# Designing a nanobody against bacterial acyl carrier protein

Target, a bacterial acyl carrier protein: MSSELRDKIIQFIYDEYVDDGTEVDDNTPLISSGLVDSFSMVSLKMYLEQEFEIEIDDDEASTEEFETVSRIQSLVNRKLQERQ

Starting nanobody, numbered sequentially like the target: QVKLQQSGGGLVQPGGSLRLSCAASESLSSDFFAGWYRQAPGNQRELVATILRGDRTDYADSVKGRFTISRDNAKNTVYLQMNNLEPGDTAVYYCNLIDRIGRRKYGIYWGQGTQVTVSS

Computed backbone of the complex, before any changes:
Amino acid sequence: MSSELRDKIIQFIYDEYVDDGTEVDDNTPLISSGLVDSFSMVSLKMYLEQEFEIEIDDDEASTEEFETVSRIQSLVNRKLQERQ
Amino acid sequence: QVKLQQSGGGLVQPGGSLRLSCAASESLSSDFFAGWYRQAPGNQRELVATILRGDRTDYADSVKGRFTISRDNAKNTVYLQMNNLEPGDTAVYYCNLIDRIGRRKYGIYWGQGTQVTVSS
Repeated sequence: MSSELRDKIIQFIYDEYVDDGTEVDDNTPLISSGLVDSFSMVSLKMYLEQEFEIEIDDDEASTEEFETVSRIQSLVNRKLQERQ
Repeated sequence: QVKLQQSGGGLVQPGGSLRLSCAASESLSSDFFAGWYRQAPGNQRELVATILRGDRTDYADSVKGRFTISRDNAKNTVYLQMNNLEPGDTAVYYCNLIDRIGRRKYGIYWGQGTQVTVSS
């Protein structure tokens, strides 16, 4: 489950935002590196909501929460637990 | 399934104007989101303008006051009005649309790009 979640997030980032062979792992800076811009954060938030059937508030979709795949995973896992 | 048709680019002199269009092949929701990007050869893609819920807009500093993003929901089209163009605006421009197609269900679509060339 968690590796599936991680792989889906990383694949979405590769598909949408990486075109130069940059490697993305759990700790790669996404926002501060410029890899994911402000409109991309909107797309990423909506992807996560759709893919995992969760609701992420606008104030939760922050640069701090989206800075790395690891942080995004933590947010998604928390939202999945709240849904239960 | 949804395709975006971009148009309106071309060659223009410095100081000139162009209007880019990005039309979806199918009806979109009344509150679809859009962004315009540009990419010059050898550079990373740059976000230049966005339009979000409630027609809230934002612009990169380099284009603020010269570019205007707008949308026509009835035509499923987003526009980028580019005024007072400079050689540094030369790039391929891409539209990116996000549409709500159901509860927590979104479509994300990219246009193929439109060349804008500002000749000195």

None of these binders has been made or tested; all structures and outcomes are predictions.

## The CDR loops and the target's helical face

Problem: What happens when the binder's phenylalanine 33 goes to isoleucine, lysine 105 to glutamine and tyrosine 106 to serine?

Solution: The variant is less likely to bind, by the model, and has no reliable pose. Originally, Phe33 covers target Phe39, Val42 and Met46, while Tyr106 touches Met46 and hydrogen-bonds to Glu49. Losing either ring could matter.

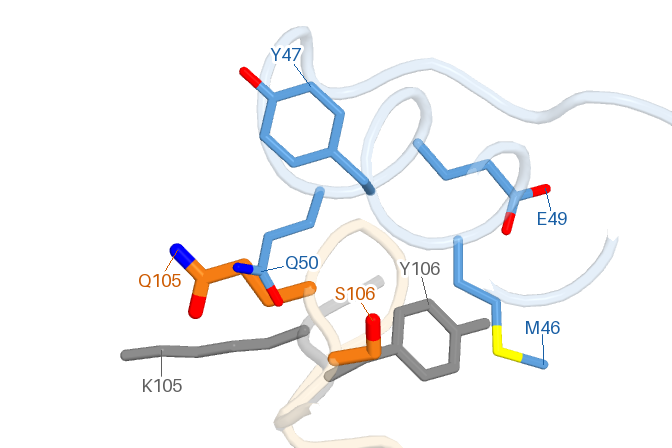
Binder mutations tyrosine 106 to serine and lysine 105 to glutamine, overlaid on the earlier pose near target Met46, Glu49 and Gln50 (old side chains gray, new orange, target blue). These views use one predicted model apiece and draw its polar contacts as dashes; some don't hold up in repeat predictions, and the text doesn't count them.

Problem: What about alanine 34 to valine with tyrosine 106 to leucine?

Solution: This is inferior to the start by the score, with no dependable placement. Leucine lacks the hydroxyl Tyr106 can offer target Glu49, though Val34 may contribute.

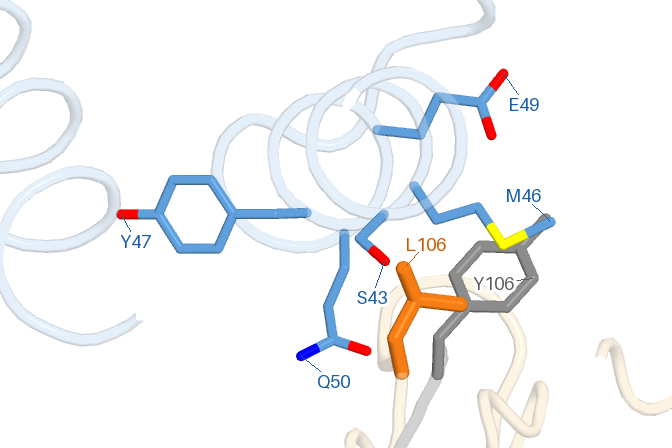
Tyrosine 106 to leucine, overlaid on the earlier pose near target Met46 and Glu49.

Problem: How do phenylalanine 33 to leucine, glycine 35 to lysine and arginine 104 to tyrosine fare?

Solution: Binding is less likely, by the model, and the pose is uncertain. Arg104's salt bridge to target Glu55 is forfeited, and lysine may crowd target Phe39, which Gly35 grazes.

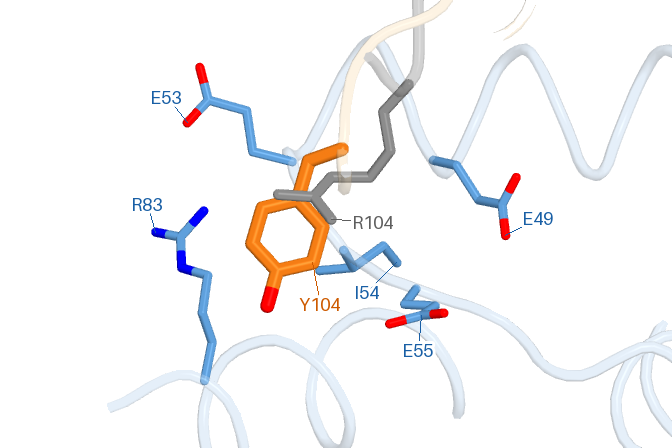
Arginine 104 to tyrosine, near target Glu49 and Glu55.

Problem: What follows from phenylalanine 33 to tyrosine with arginine 104 to valine?

Solution: The score is about level, so the start stays. Tyr33 covers the same hydrophobic patch. Val104 touches only target Glu49, suggesting that the Glu55 salt bridge is dispensable.

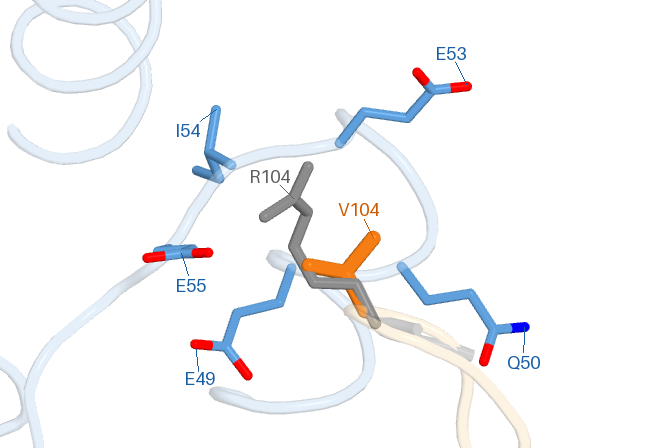
Arginine 104 to valine, near target Glu49 and Glu55.

Problem: And alanine 34 to isoleucine with threonine 50 to phenylalanine?

Solution: The model finds binding less likely and settles on no pose. Both original residues border target Phe39, where larger side chains may not fit.

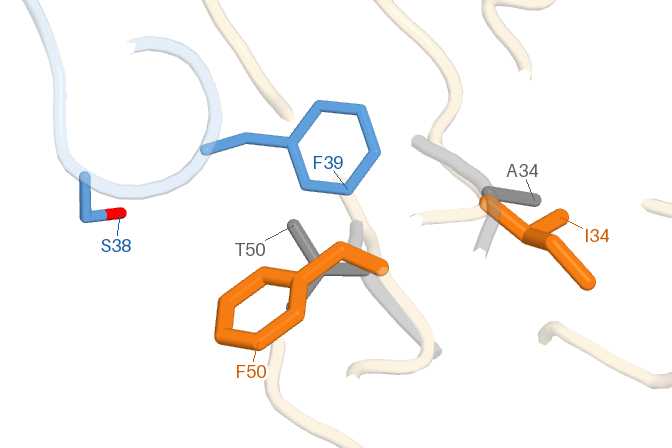
Threonine 50 to phenylalanine and alanine 34 to isoleucine, overlaid on the earlier pose near target Ser38 and Phe39.

Problem: What comes of phenylalanine 33 to tyrosine, isoleucine 101 to leucine, lysine 105 to tyrosine and isoleucine 108 to lysine?

Solution: Superior by the score, this becomes the best design so far. Tyr33 still packs on target Phe39 and Val42 and adds a hydrogen bond to Asp58. Tyr105 only brushes target Gln50, Lys108 loosens the contact with Ser43, and Leu101 makes no lasting contact. Tyr33 brought no net gain earlier, so it cannot take sole credit.

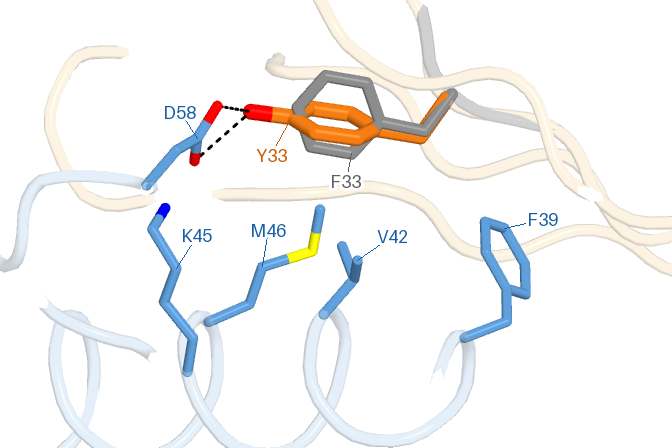
Phenylalanine 33 to tyrosine near target Phe39, Val42 and Asp58, with the old binder overlaid on the new pose.

## The interface rim

Problem: What if arginine 53 goes to serine, glycine 54 to serine and glycine 102 to proline?

Solution: The variant is more likely to bind, by the model, and is carried forward. Arg53 formed a salt bridge with target Asp58 but sat near positive Lys45; both serines merely graze Asp58. Relieved repulsion may help, as may stiffening of CDR3 by Pro102, which lies off the target.

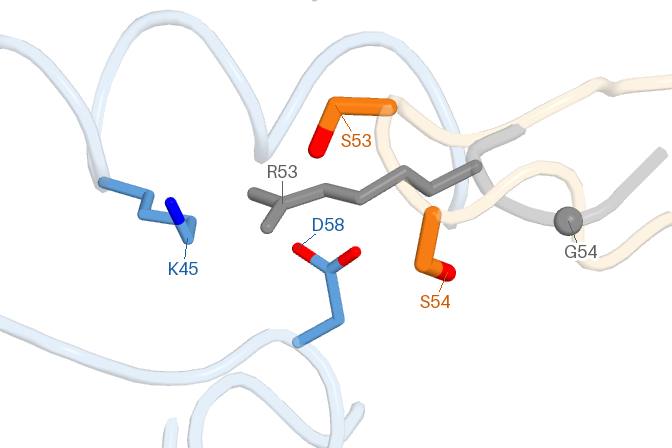
Arginine 53 to serine and glycine 54 to serine, near target Lys45 and Asp58.

Problem: How does arginine 56 to serine with arginine 104 to proline compare?

Solution: It is superior by the score and becomes the best design so far. Arg56's salt bridge to target Asp59 disappears, as does position 104's backbone hydrogen bond to Gln50. These losses do not explain the gain; proline may favor a useful loop shape.

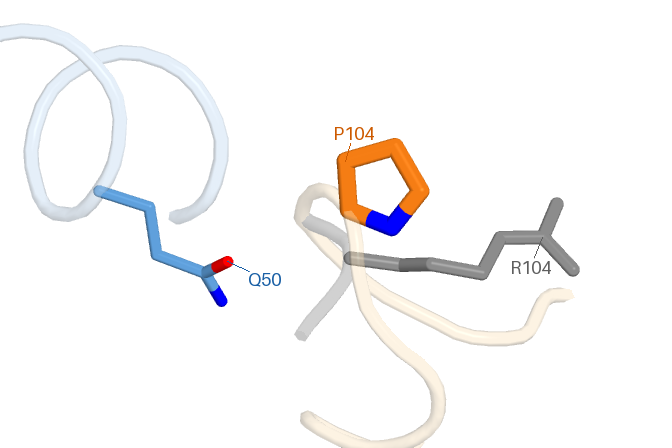
Arginine 104 to proline, near target Gln50.

## CDR3 and the patch around target Phe39

Problem: What do threonine 50 to serine, tyrosine 105 to tryptophan and tyrosine 106 to glutamine do?

Solution: They make binding far less likely, by the model. In the best design so far, Tyr105 lies against target Tyr47 and hydrogen-bonds to Gln50 and Glu51, while Tyr106 packs on Phe12, Ser43 and Met46 and bonds to Glu16. Trp105 packs without those bonds, and Gln106 disengages. Ser50 still touches target Phe39, so the tyrosines seem the likelier loss.

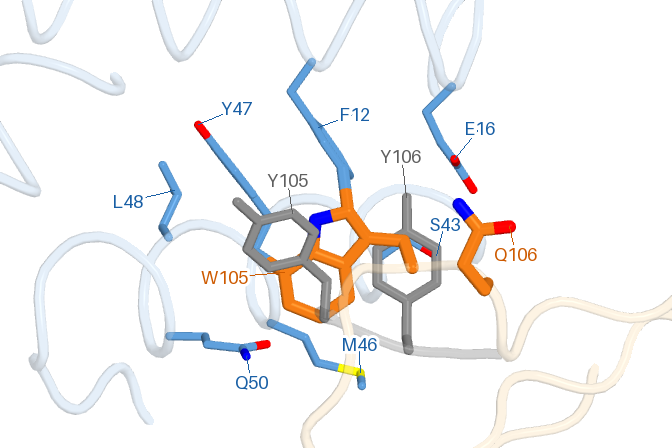
Tyrosine 105 to tryptophan and tyrosine 106 to glutamine near target Phe12, Glu16 and Tyr47, with the old binder overlaid on the new pose.

Problem: What about alanine 34 to leucine with tyrosine 105 to serine?

Solution: The pair is far inferior by the score, without a trustworthy pose. Serine cannot replace a ring against target Tyr47, and Leu34 may be too bulky.

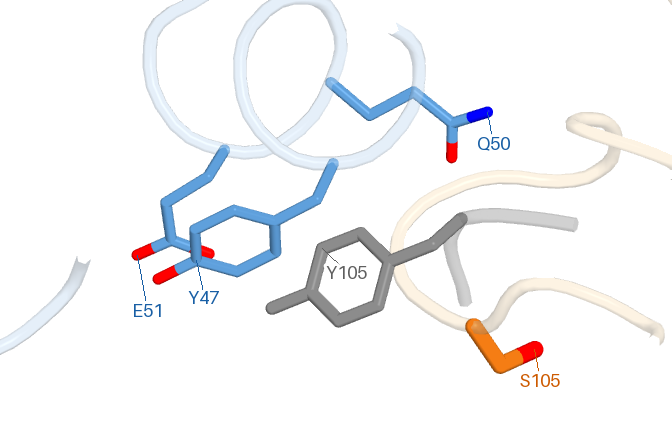
Tyrosine 105 to serine, overlaid on the earlier pose near target Tyr47, Gln50 and Glu51.

Problem: What follows from tyrosine 33 to glutamine, asparagine 96 to proline, arginine 100 to serine and proline 104 to glutamine?

Solution: By the model, binding is much less likely, and placement is unresolved. Tyr33 and Asn96 both packed on target Phe39, and Arg100 on Met46, so several losses could contribute.

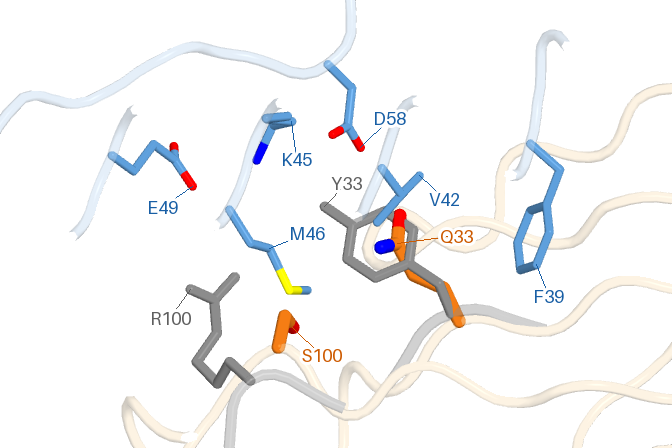
Tyrosine 33 to glutamine and arginine 100 to serine, overlaid on the earlier pose near target Phe39, Met46 and Asp58.

Problem: How do leucine 52 to serine, isoleucine 98 to leucine and tyrosine 105 to serine fare?

Solution: The score rates them far inferior. Leu98 keeps the packing on target Phe39, Val42 and Met46, but Ser105 leaves the surface, and both position 52 and Tyr33 let go of target Asp58. Losing Tyr105 is again a plausible cause.

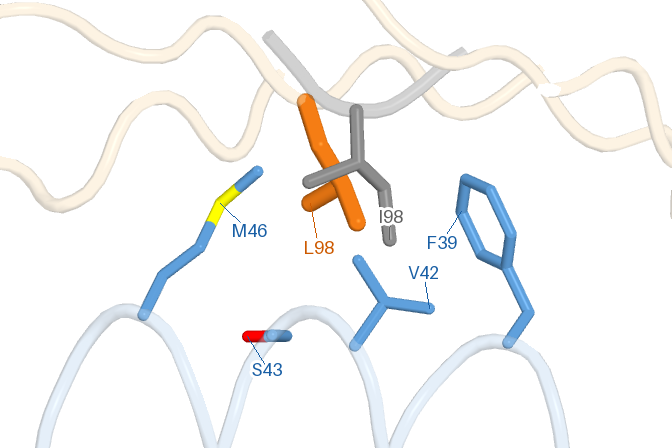
Isoleucine 98 to leucine, near target Phe39, Val42 and Met46.

Problem: And leucine 52 to serine with arginine 103 to isoleucine?

Solution: This variant is more likely to bind, by the model, and becomes the best design so far. Ser52 only skims target Asp58, where leucine packed, and Ile103 newly brushes Gln50. Such light contacts explain little, but Ser52 alone probably did not cause the previous drop.

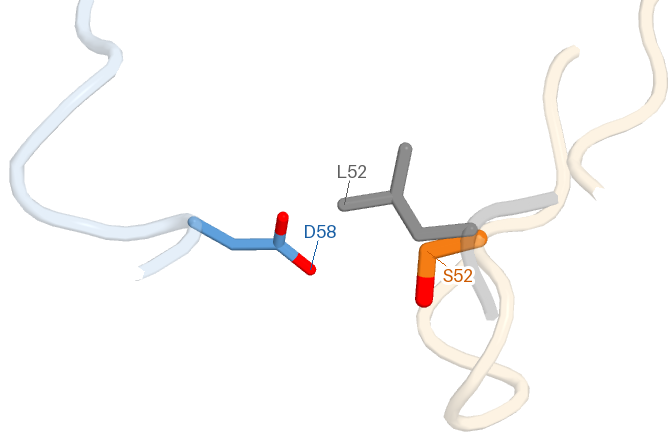
Leucine 52 to serine, near target Asp58.

## The charged borders of the patch

Problem: What happens with tyrosine 33 to arginine and arginine 100 to asparagine?

Solution: The result is far inferior by the score, with no credible pose. Arginine probably suits the hydrophobic patch poorly, and asparagine cannot keep Arg100's salt bridge to target Glu49.

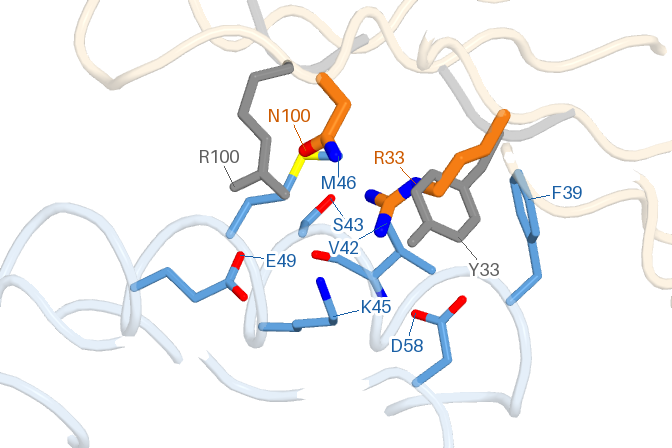
Tyrosine 33 to arginine and arginine 100 to asparagine, overlaid on the earlier pose near target Phe39, Glu49 and Asp58.

Problem: What comes of serine 52 to asparagine with tyrosine 106 to valine?

Solution: The model makes binding far less likely. Asn52 gains a hydrogen bond to target Asp58. Val106 retains target Ser43 and Met46 but loses Phe12 and the Glu16 hydrogen bond, which apparently matter more.

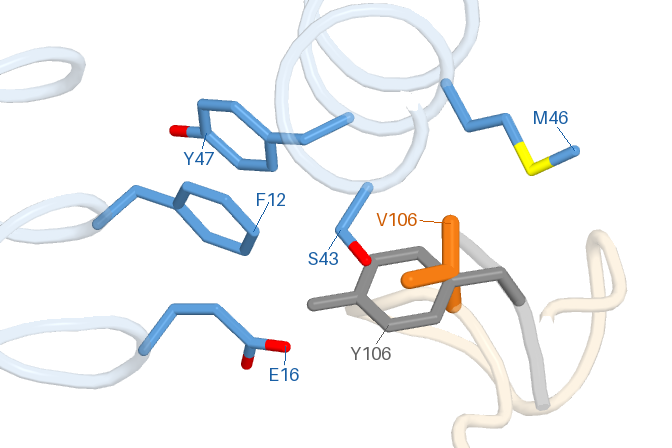
Tyrosine 106 to valine, near target Phe12, Glu16 and Met46.

Problem: What about glycine 35 to phenylalanine, threonine 50 to isoleucine, aspartate 99 to glutamine and arginine 100 to aspartate?

Solution: This is much inferior by the score, and no firm pose emerges. Asp100 could repel target Glu49, while Phe35 and Ile50 may crowd target Phe39.

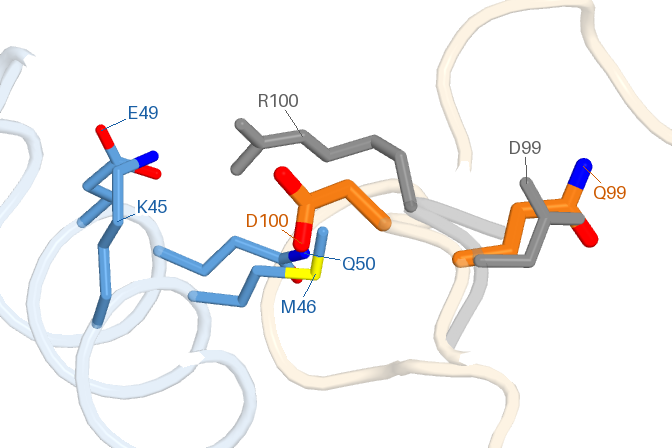
Arginine 100 to aspartate and aspartate 99 to glutamine, overlaid on the earlier pose near target Lys45, Met46 and Glu49.

Problem: How do glycine 35 to phenylalanine, arginine 100 to phenylalanine and tyrosine 105 to methionine compare?

Solution: Binding is far less likely, by the model, with the pose in doubt. The mutations remove the groups that pair with target Glu49 and Glu51 and add bulk beside Phe39; their effects cannot be separated.

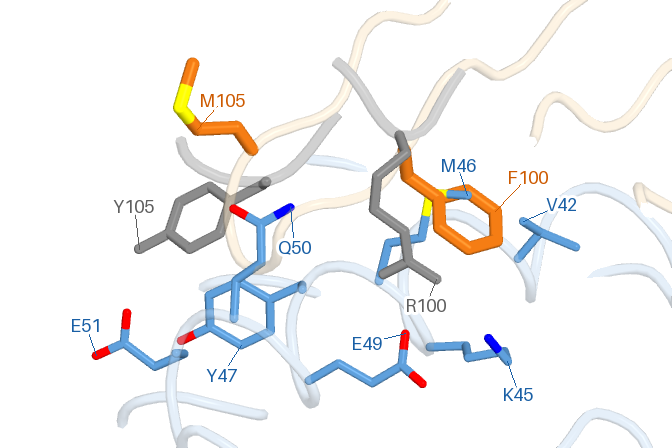
Arginine 100 to phenylalanine and tyrosine 105 to methionine, overlaid on the earlier pose near target Tyr47, Glu49 and Glu51.

## What the target wants

The overall best is the variant that introduced Ser52 with Ile103. It is far superior to the start by the score, with a confidently predicted interface.

Final nanobody: QVKLQQSGGGLVQPGGSLRLSCAASESLSSDFYAGWYRQAPGNQRELVATISSSDSTDYADSVKGRFTISRDNAKNTVYLQMNNLEPGDTAVYYCNLIDRLPIPYYGKYWGQGTQVTVSS

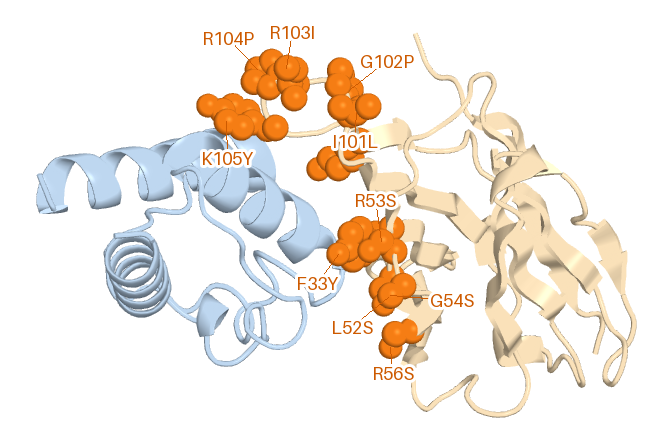
The final complex, with the target pale blue, the binder pale orange and side chains that differ from the start as orange spheres.

The predictions favor covering target Phe39, Val42 and Met46 with an aromatic ring at binder position 33 and an aliphatic side chain at 98. Binder Tyr37, Leu47, Thr50 and Asn96 complete the packing around Phe39.

Tyrosines suit the acidic borders, probably because they both pack and donate hydrogen bonds: binder Tyr33 bonds to target Asp58, Tyr37 to Asp37, Tyr105 to Glu51 and Tyr106 to Glu16. Binder Arg100 and Lys108 add salt bridges to target Glu49 and Glu16. Elsewhere on the rim, serines in CDR2 and proline at 104 are favored over the original arginines.

The predictions argue against enlarging binder positions 34, 35 or 50, removing the ring at 33, or replacing Arg100, Tyr105 or Tyr106. Every mutation came with others, so these preferences remain inferences.